User: The target is region 4 of Streptomyces sigma-70.

Target sequence: MDMYRVIARRVTGGWQLHVRDTDMEPVWTKGLHGALDVARQAISQATNEPPDSVQVAMSFDLGPELSPAVRSAVQATVDAHKAQVRAAAQLRETARRLREAGLTGRDMAQVLGVSPQRVSQLLSRPAGDDASDG

Starting minibinder: SLIKILEKLLKKIEKGEITKDEIVSELENMLEKQKLTKRQRSFVKVALWMVQYIEDFNEKEFAKYLKEAIDYLKDFEDEEEEEEEEEED

Model: All structures and outcomes here are computed predictions, not measurements.

User: The first trial is Lys74Pro, in the binder's fourth helix. Lys74 lies against the target's Arg125, although both are positive. Is the mutation predicted to harm or help the complex?

Model: To harm it, severely. The binder can no longer be placed reliably on the target. Proline removes the charge repulsion, but it lacks the backbone hydrogen-bond donor a helix needs and probably distorts this one. The starting design remains the reference, the best so far, on which the next trial builds.

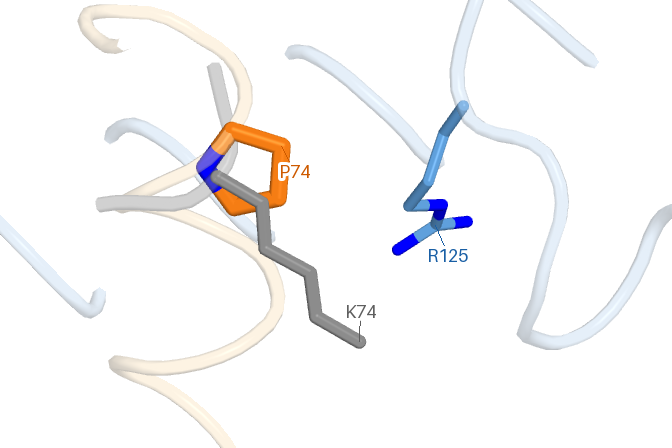
Lys74Pro beside target Arg125, with the old side chain gray, the new one orange and the target blue. Dashes in these pictures mark polar contacts in a single prediction; the text goes by what most predictions agree on, which may be fewer bonds.

User: In the binder's third helix, Phe43 rests on the target's His81 and Val85. Would you keep a Phe43Asp variant or drop it?

Model: Drop it; predicted binding suffers, and no dependable docking arrangement emerges. The likely reason is that a small, charged aspartate cannot replace the ring's packing and is costly to shield from water.

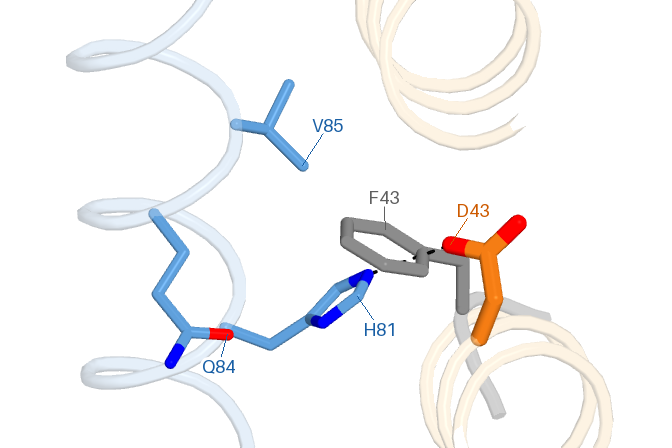
Phe43Asp with target His81, Gln84 and Val85.

User: Glu32, in the binder's second helix, forms a salt bridge with the target's Arg40. Does Glu32Asp leave predicted affinity intact?

Model: No, predicted affinity drops, so Glu32 stays. Asp32 makes no lasting contact with the target. It has the same charge but is one carbon shorter, which probably puts the arginine out of reach.

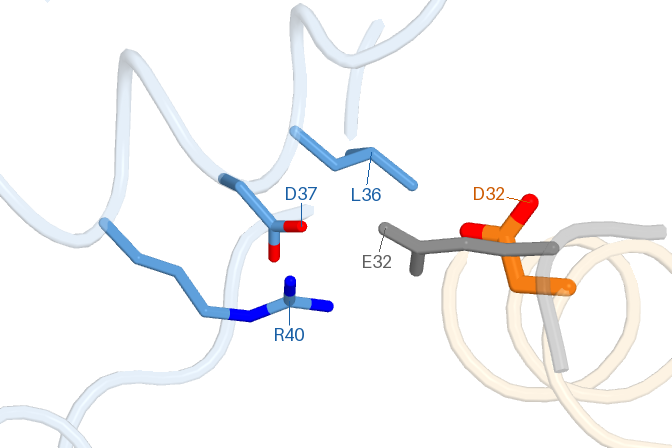
Glu32Asp with target Leu36, Asp37 and Arg40.

User: On the same helix, Val24 sits against the target's Ala57. After Val24Ile, does modelled binding go down?

Model: No, it is predicted to go up, and this variant becomes the reference. Ile24 meets the same alanine, on a target strand. Its extra carbon may fill the space there more snugly.

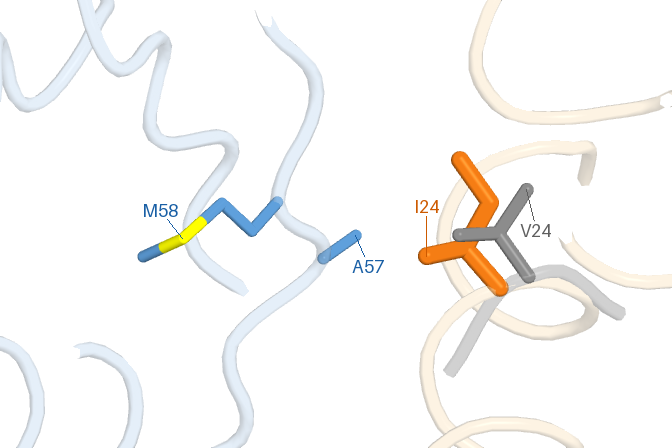
Val24Ile with target Ala57 and Met58.

User: Next is Asp21Phe/Gln52Phe/Glu88Gln. Asp21, in the second helix, touches target Met3 and Ala57 and pairs with target Arg5. Gln52, in the third, hydrogen-bonds to the backbone of target Met58. Glu88, in the fifth, has no stable contact. Is this likely to harm binding?

Model: Yes, the predicted harm is large, and the reference stands. The binder shifts, with Phe21 against target Met3 and Gln55, and Phe52 against target Ala57 and Met58. Binder Glu22 and Ser25 lose target Met3, and Ile24 loses its alanine partner. Giving up a salt bridge and a hydrogen bond is a plausible cause, but no single mutation can be blamed.

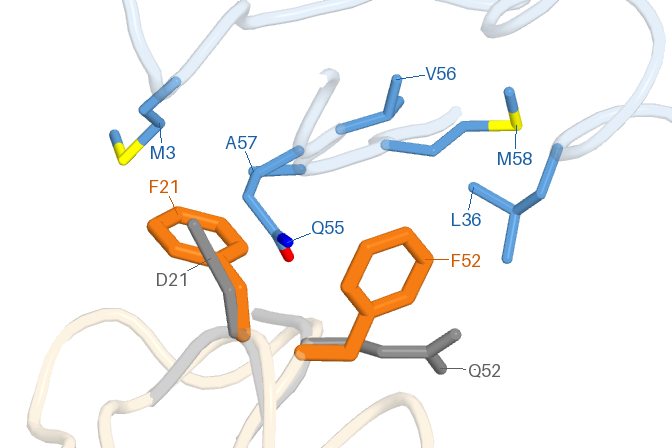
Asp21Phe/Gln52Phe near target Met3, Gln55, Ala57 and Met58, with the old binder overlaid on the new pose.

User: Ile24Val/Val46Tyr restores the valine beside target Ala57 and replaces the third helix's Val46, which nestles against target Val78 and His81. Is binding expected to survive intact?

Model: No, it is expected to weaken sharply, so neither mutation is kept. The binder moves: Tyr46 retains only target His81, Val24 just grazes target Gln55, and binder Asp21 loses its salt bridge and original packing. Tyrosine may be too bulky here, though the reversion also undoes an earlier gain.

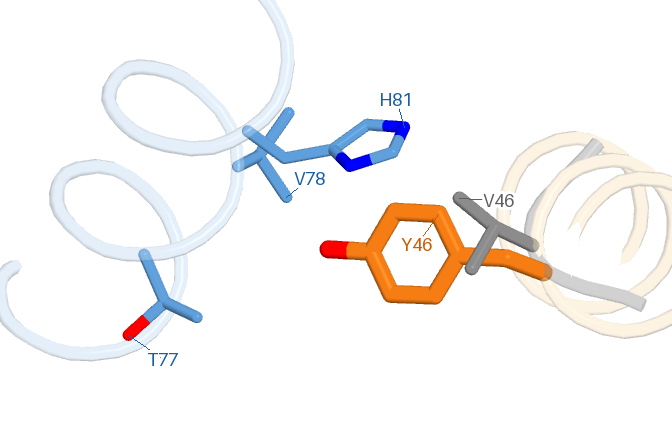
Val46Tyr near target Thr77, Val78 and His81, with the old binder overlaid on the new pose.

User: Phe43Trp changes the ring lying on target His81 and Val85. Is that harmful or helpful to the modelled complex?

Model: Helpful, and it joins the reference. Trp43 keeps both partners and adds target Gln84. Binder Tyr65 gains packing and a hydrogen bond with target His81, while binder Trp49 loses target Thr77 and binder Tyr72 loses its hydrogen bond to target Gln84. The broader ring probably covers this face of the target helix better.

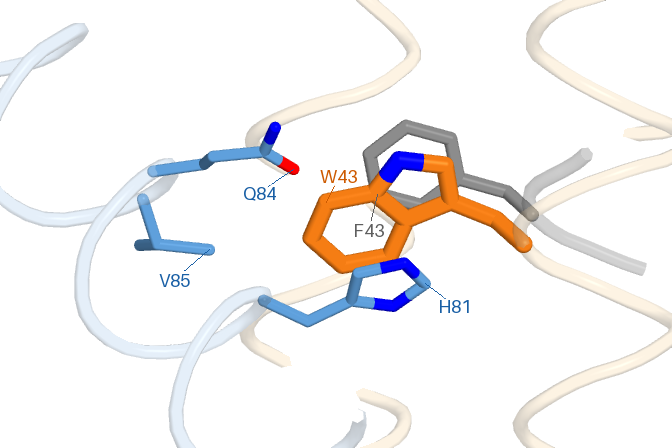
Phe43Trp with target His81, Gln84 and Val85.

User: Now Glu55Tyr/Asp75Ser/Phe76Glu. Glu55, in a binder loop, forms a salt bridge with target Arg71. In the fourth helix, Asp75 bridges to target Arg92 and Arg125, and Phe76 leans on target Arg118. Keep or drop?

Model: Drop it; computed binding suffers badly. Tyr55 and Ser75 only brush the target, and binder Asp71 loses a backbone hydrogen bond with target Arg125. Glu76 and binder Glu79 both form salt bridges with target Arg118, apparently too little compensation. The individual mutations' effects are not separated here.

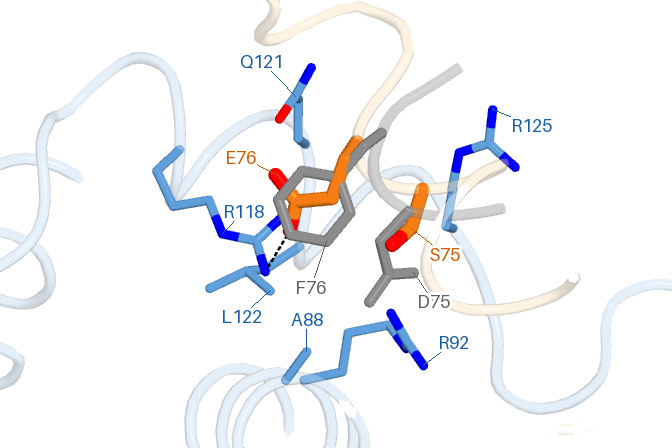
Asp75Ser/Phe76Glu with target Arg92, Arg118, Gln121 and Arg125.

User: Trp49, in the binder's third helix, contacts target Val74, while Ile54, in the following loop, hardly reaches target Gln75. Does Trp49Asn/Ile54Leu leave predicted affinity unchanged?

Model: No, predicted affinity actually increases, and both mutations carry forward. Asn49 still touches target Val74, and Leu54 settles against target Val74 and Gln75. Leucine's different branching may fit better, or asparagine may suit its position better; either could supply the gain.

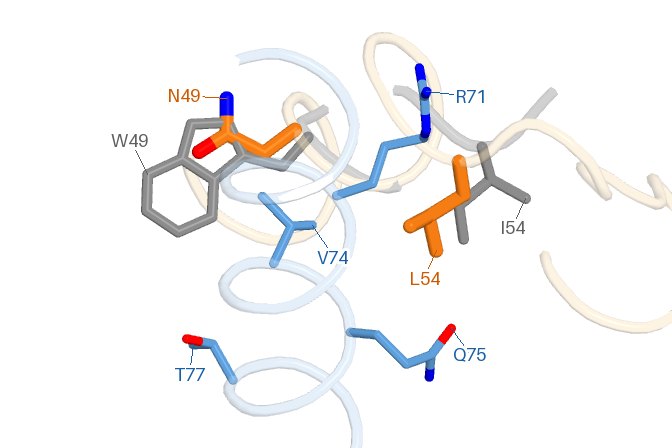
Trp49Asn/Ile54Leu with target Arg71, Val74, Gln75 and Thr77.

User: Glu87, in the binder's fifth helix, has no persistent target contact. Does modelled binding go down after Glu87Gln?

Model: No, it is predicted to stay about level. Gln87 finds no partner either, which probably explains why the charge matters little. The reference keeps Glu87.

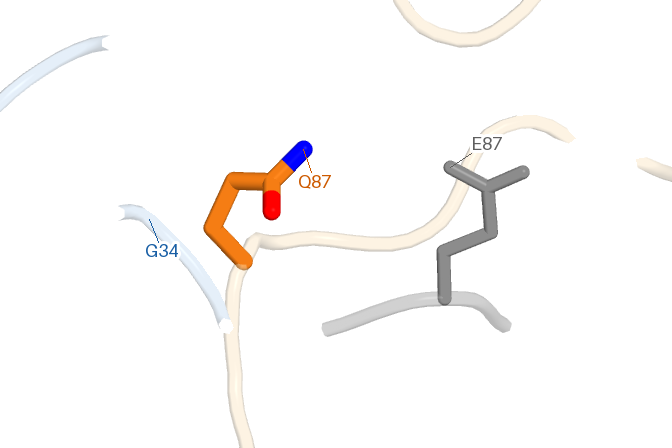
Glu87Gln and target Gly34, with the old binder overlaid on the new pose.

User: Binder Asn49 touches target Val74. Is Asn49Leu likely to harm binding?

Model: Yes, it is predicted to be very harmful, so Asn49 stays. Leu49 still touches that valine, yet binder Trp43 loses target His81, Gln84 and Val85. That loss may account for the decline, but the local contacts don't explain why leucine causes it.

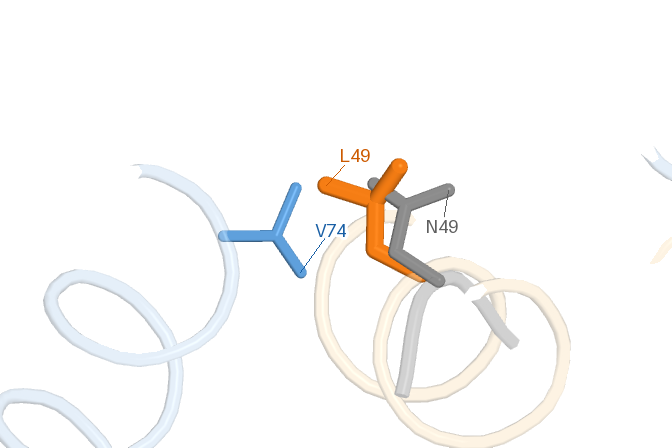
Asn49Leu with target Val74.

User: Trp43Ser replaces the ring spanning target His81, Gln84 and Val85. Does predicted binding survive intact?

Model: No, it weakens in the prediction, and Trp43 stays. Ser43 hydrogen-bonds to target His81, but the ring's packing is gone, and binder Val46, Tyr65 and Glu68 lose contacts along the same target helix. Together with the aspartate result, this suggests that the site rewards a broad aromatic surface over a small polar group.

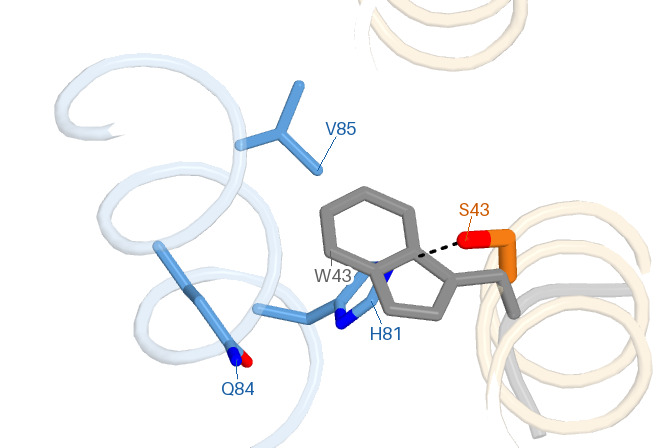
Trp43Ser with target His81, Gln84 and Val85.

User: Binder Glu55 lies along target Arg71 and forms a salt bridge with it. Is Glu55Lys harmful or helpful?

Model: Neither; the prediction is roughly neutral, and the reference is unchanged. Lys55 barely reaches the arginine. A loop side chain may be free to turn away from a like charge, and the original bridge may be worth little.

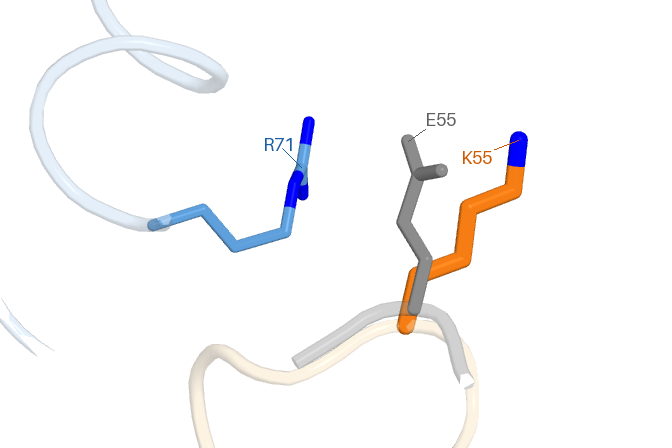
Glu55Lys with target Arg71.

User: Glu55Asp shortens that same partner of target Arg71. Would you keep it or drop it?

Model: Either way; computed binding hardly shifts, so the reference retains Glu55. Asp55 preserves both the packing and the salt bridge. Since lysine does about as well without the bridge, this pairing seems to contribute little.

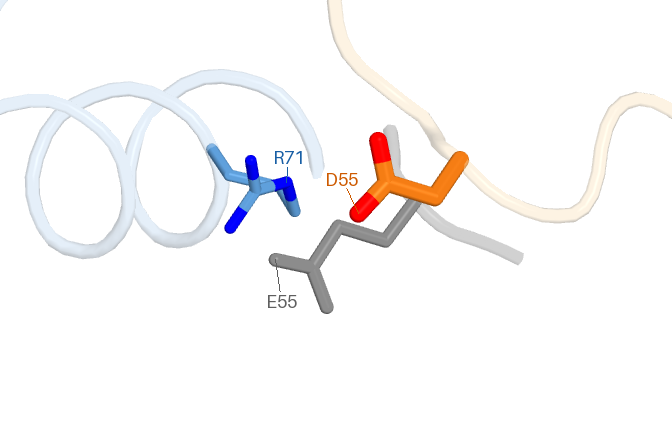
Glu55Asp with target Arg71.

User: In the binder's third helix, Gln52 hydrogen-bonds to the backbone of target Met58 and touches target Phe60, while Tyr53 lies against target Phe60, Val70 and Val74. Does Gln52Ile/Tyr53Asn leave expected affinity intact?

Model: No, expected affinity drops steeply, and the pair is discarded. Ile52 contacts target Ser59 and Phe60, but its side chain cannot hydrogen-bond. Asn53 keeps only target Val74. Despite some new contacts elsewhere, binder Trp43 loses target Gln84 and Val85. The missing hydrogen bond, the missing ring or both could be responsible.

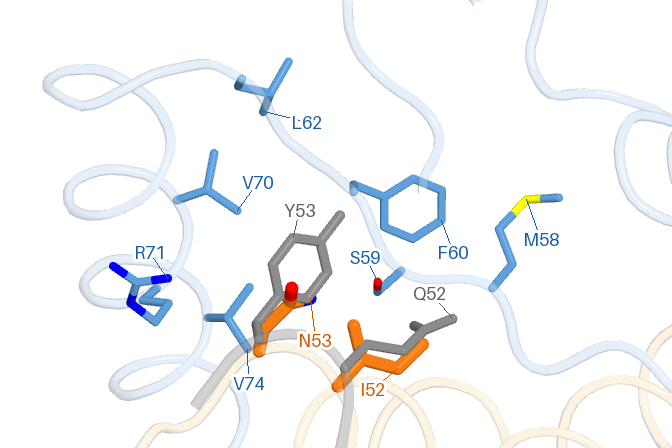
Gln52Ile/Tyr53Asn with target Met58, Ser59, Phe60, Val70 and Val74.

User: Consider Lys67Arg/Glu68Gly/Glu87Met. Glu68, in the binder's fourth helix, touches target Val85; neighbouring Lys67 and the fifth helix's Glu87 have no regular target partner. Does modelled binding go down?

Model: No, it is predicted to rise, making this the reference. Gly68 only skims target Val85, Arg67 and Met87 make no stable target contact, and binder Lys74 comes close to the like-charged target Arg125. These contacts don't explain the gain, and no one mutation can take the credit.

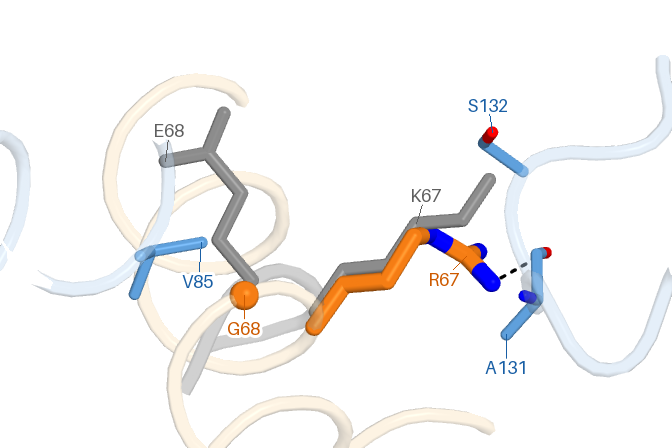
Lys67Arg/Glu68Gly with target Val85, Ala131 and Ser132.

User: Which design is best overall?

Model: That last one, which is predicted to bind far better than the start, with a confidently modelled interface. It carries Val24Ile/Phe43Trp/Trp49Asn/Ile54Leu/Lys67Arg/Glu68Gly/Glu87Met.

Final sequence: SLIKILEKLLKKIEKGEITKDEIISELENMLEKQKLTKRQRSWVKVALNMVQYLEDFNEKEFAKYLRGAIDYLKDFEDEEEEEEEEMED

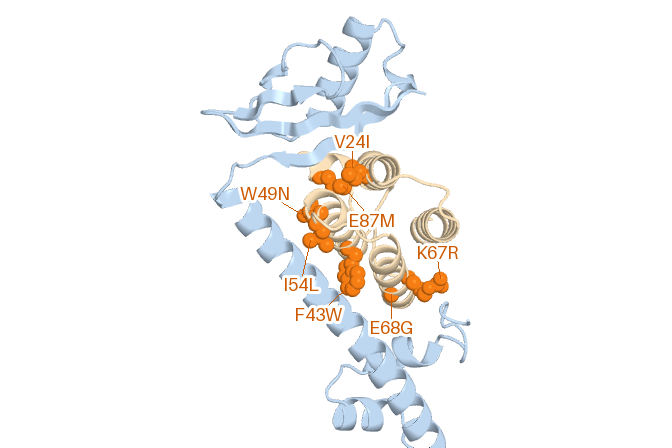
The final complex, with the target pale blue, the binder pale orange and side chains that differ from the start as orange spheres.

User: What does this target want from a binder?

Model: The clearest predictions favor a large aromatic at binder position 43, with tryptophan covering target His81, Gln84 and Val85. They also favor isoleucine at 24 against target Ala57, glutamate's reach at 32 toward target Arg40, and asparagine over leucine at 49 beside target Val74.

Combined mutations give less certain support for the rest. The predictions favor a compact Val46 against target Val78, Leu54 against target Val74, and an aromatic Tyr53 on the hydrophobic patch around target Phe60. Among polar binder residues, they favor Gln52 for its hydrogen bond to the target backbone, Asp21 facing target Arg5, and Asp75 facing target Arg92 and Arg125.

Binder positions 55 and 87 tolerate the substitutions tried. The predictions argue against proline at 74 within the fourth helix, small polar residues at 43, a shortened acid at 32 and probably a bulky ring at 46, and they caution against assuming that a hydrophobic replacement improves on a polar interface residue.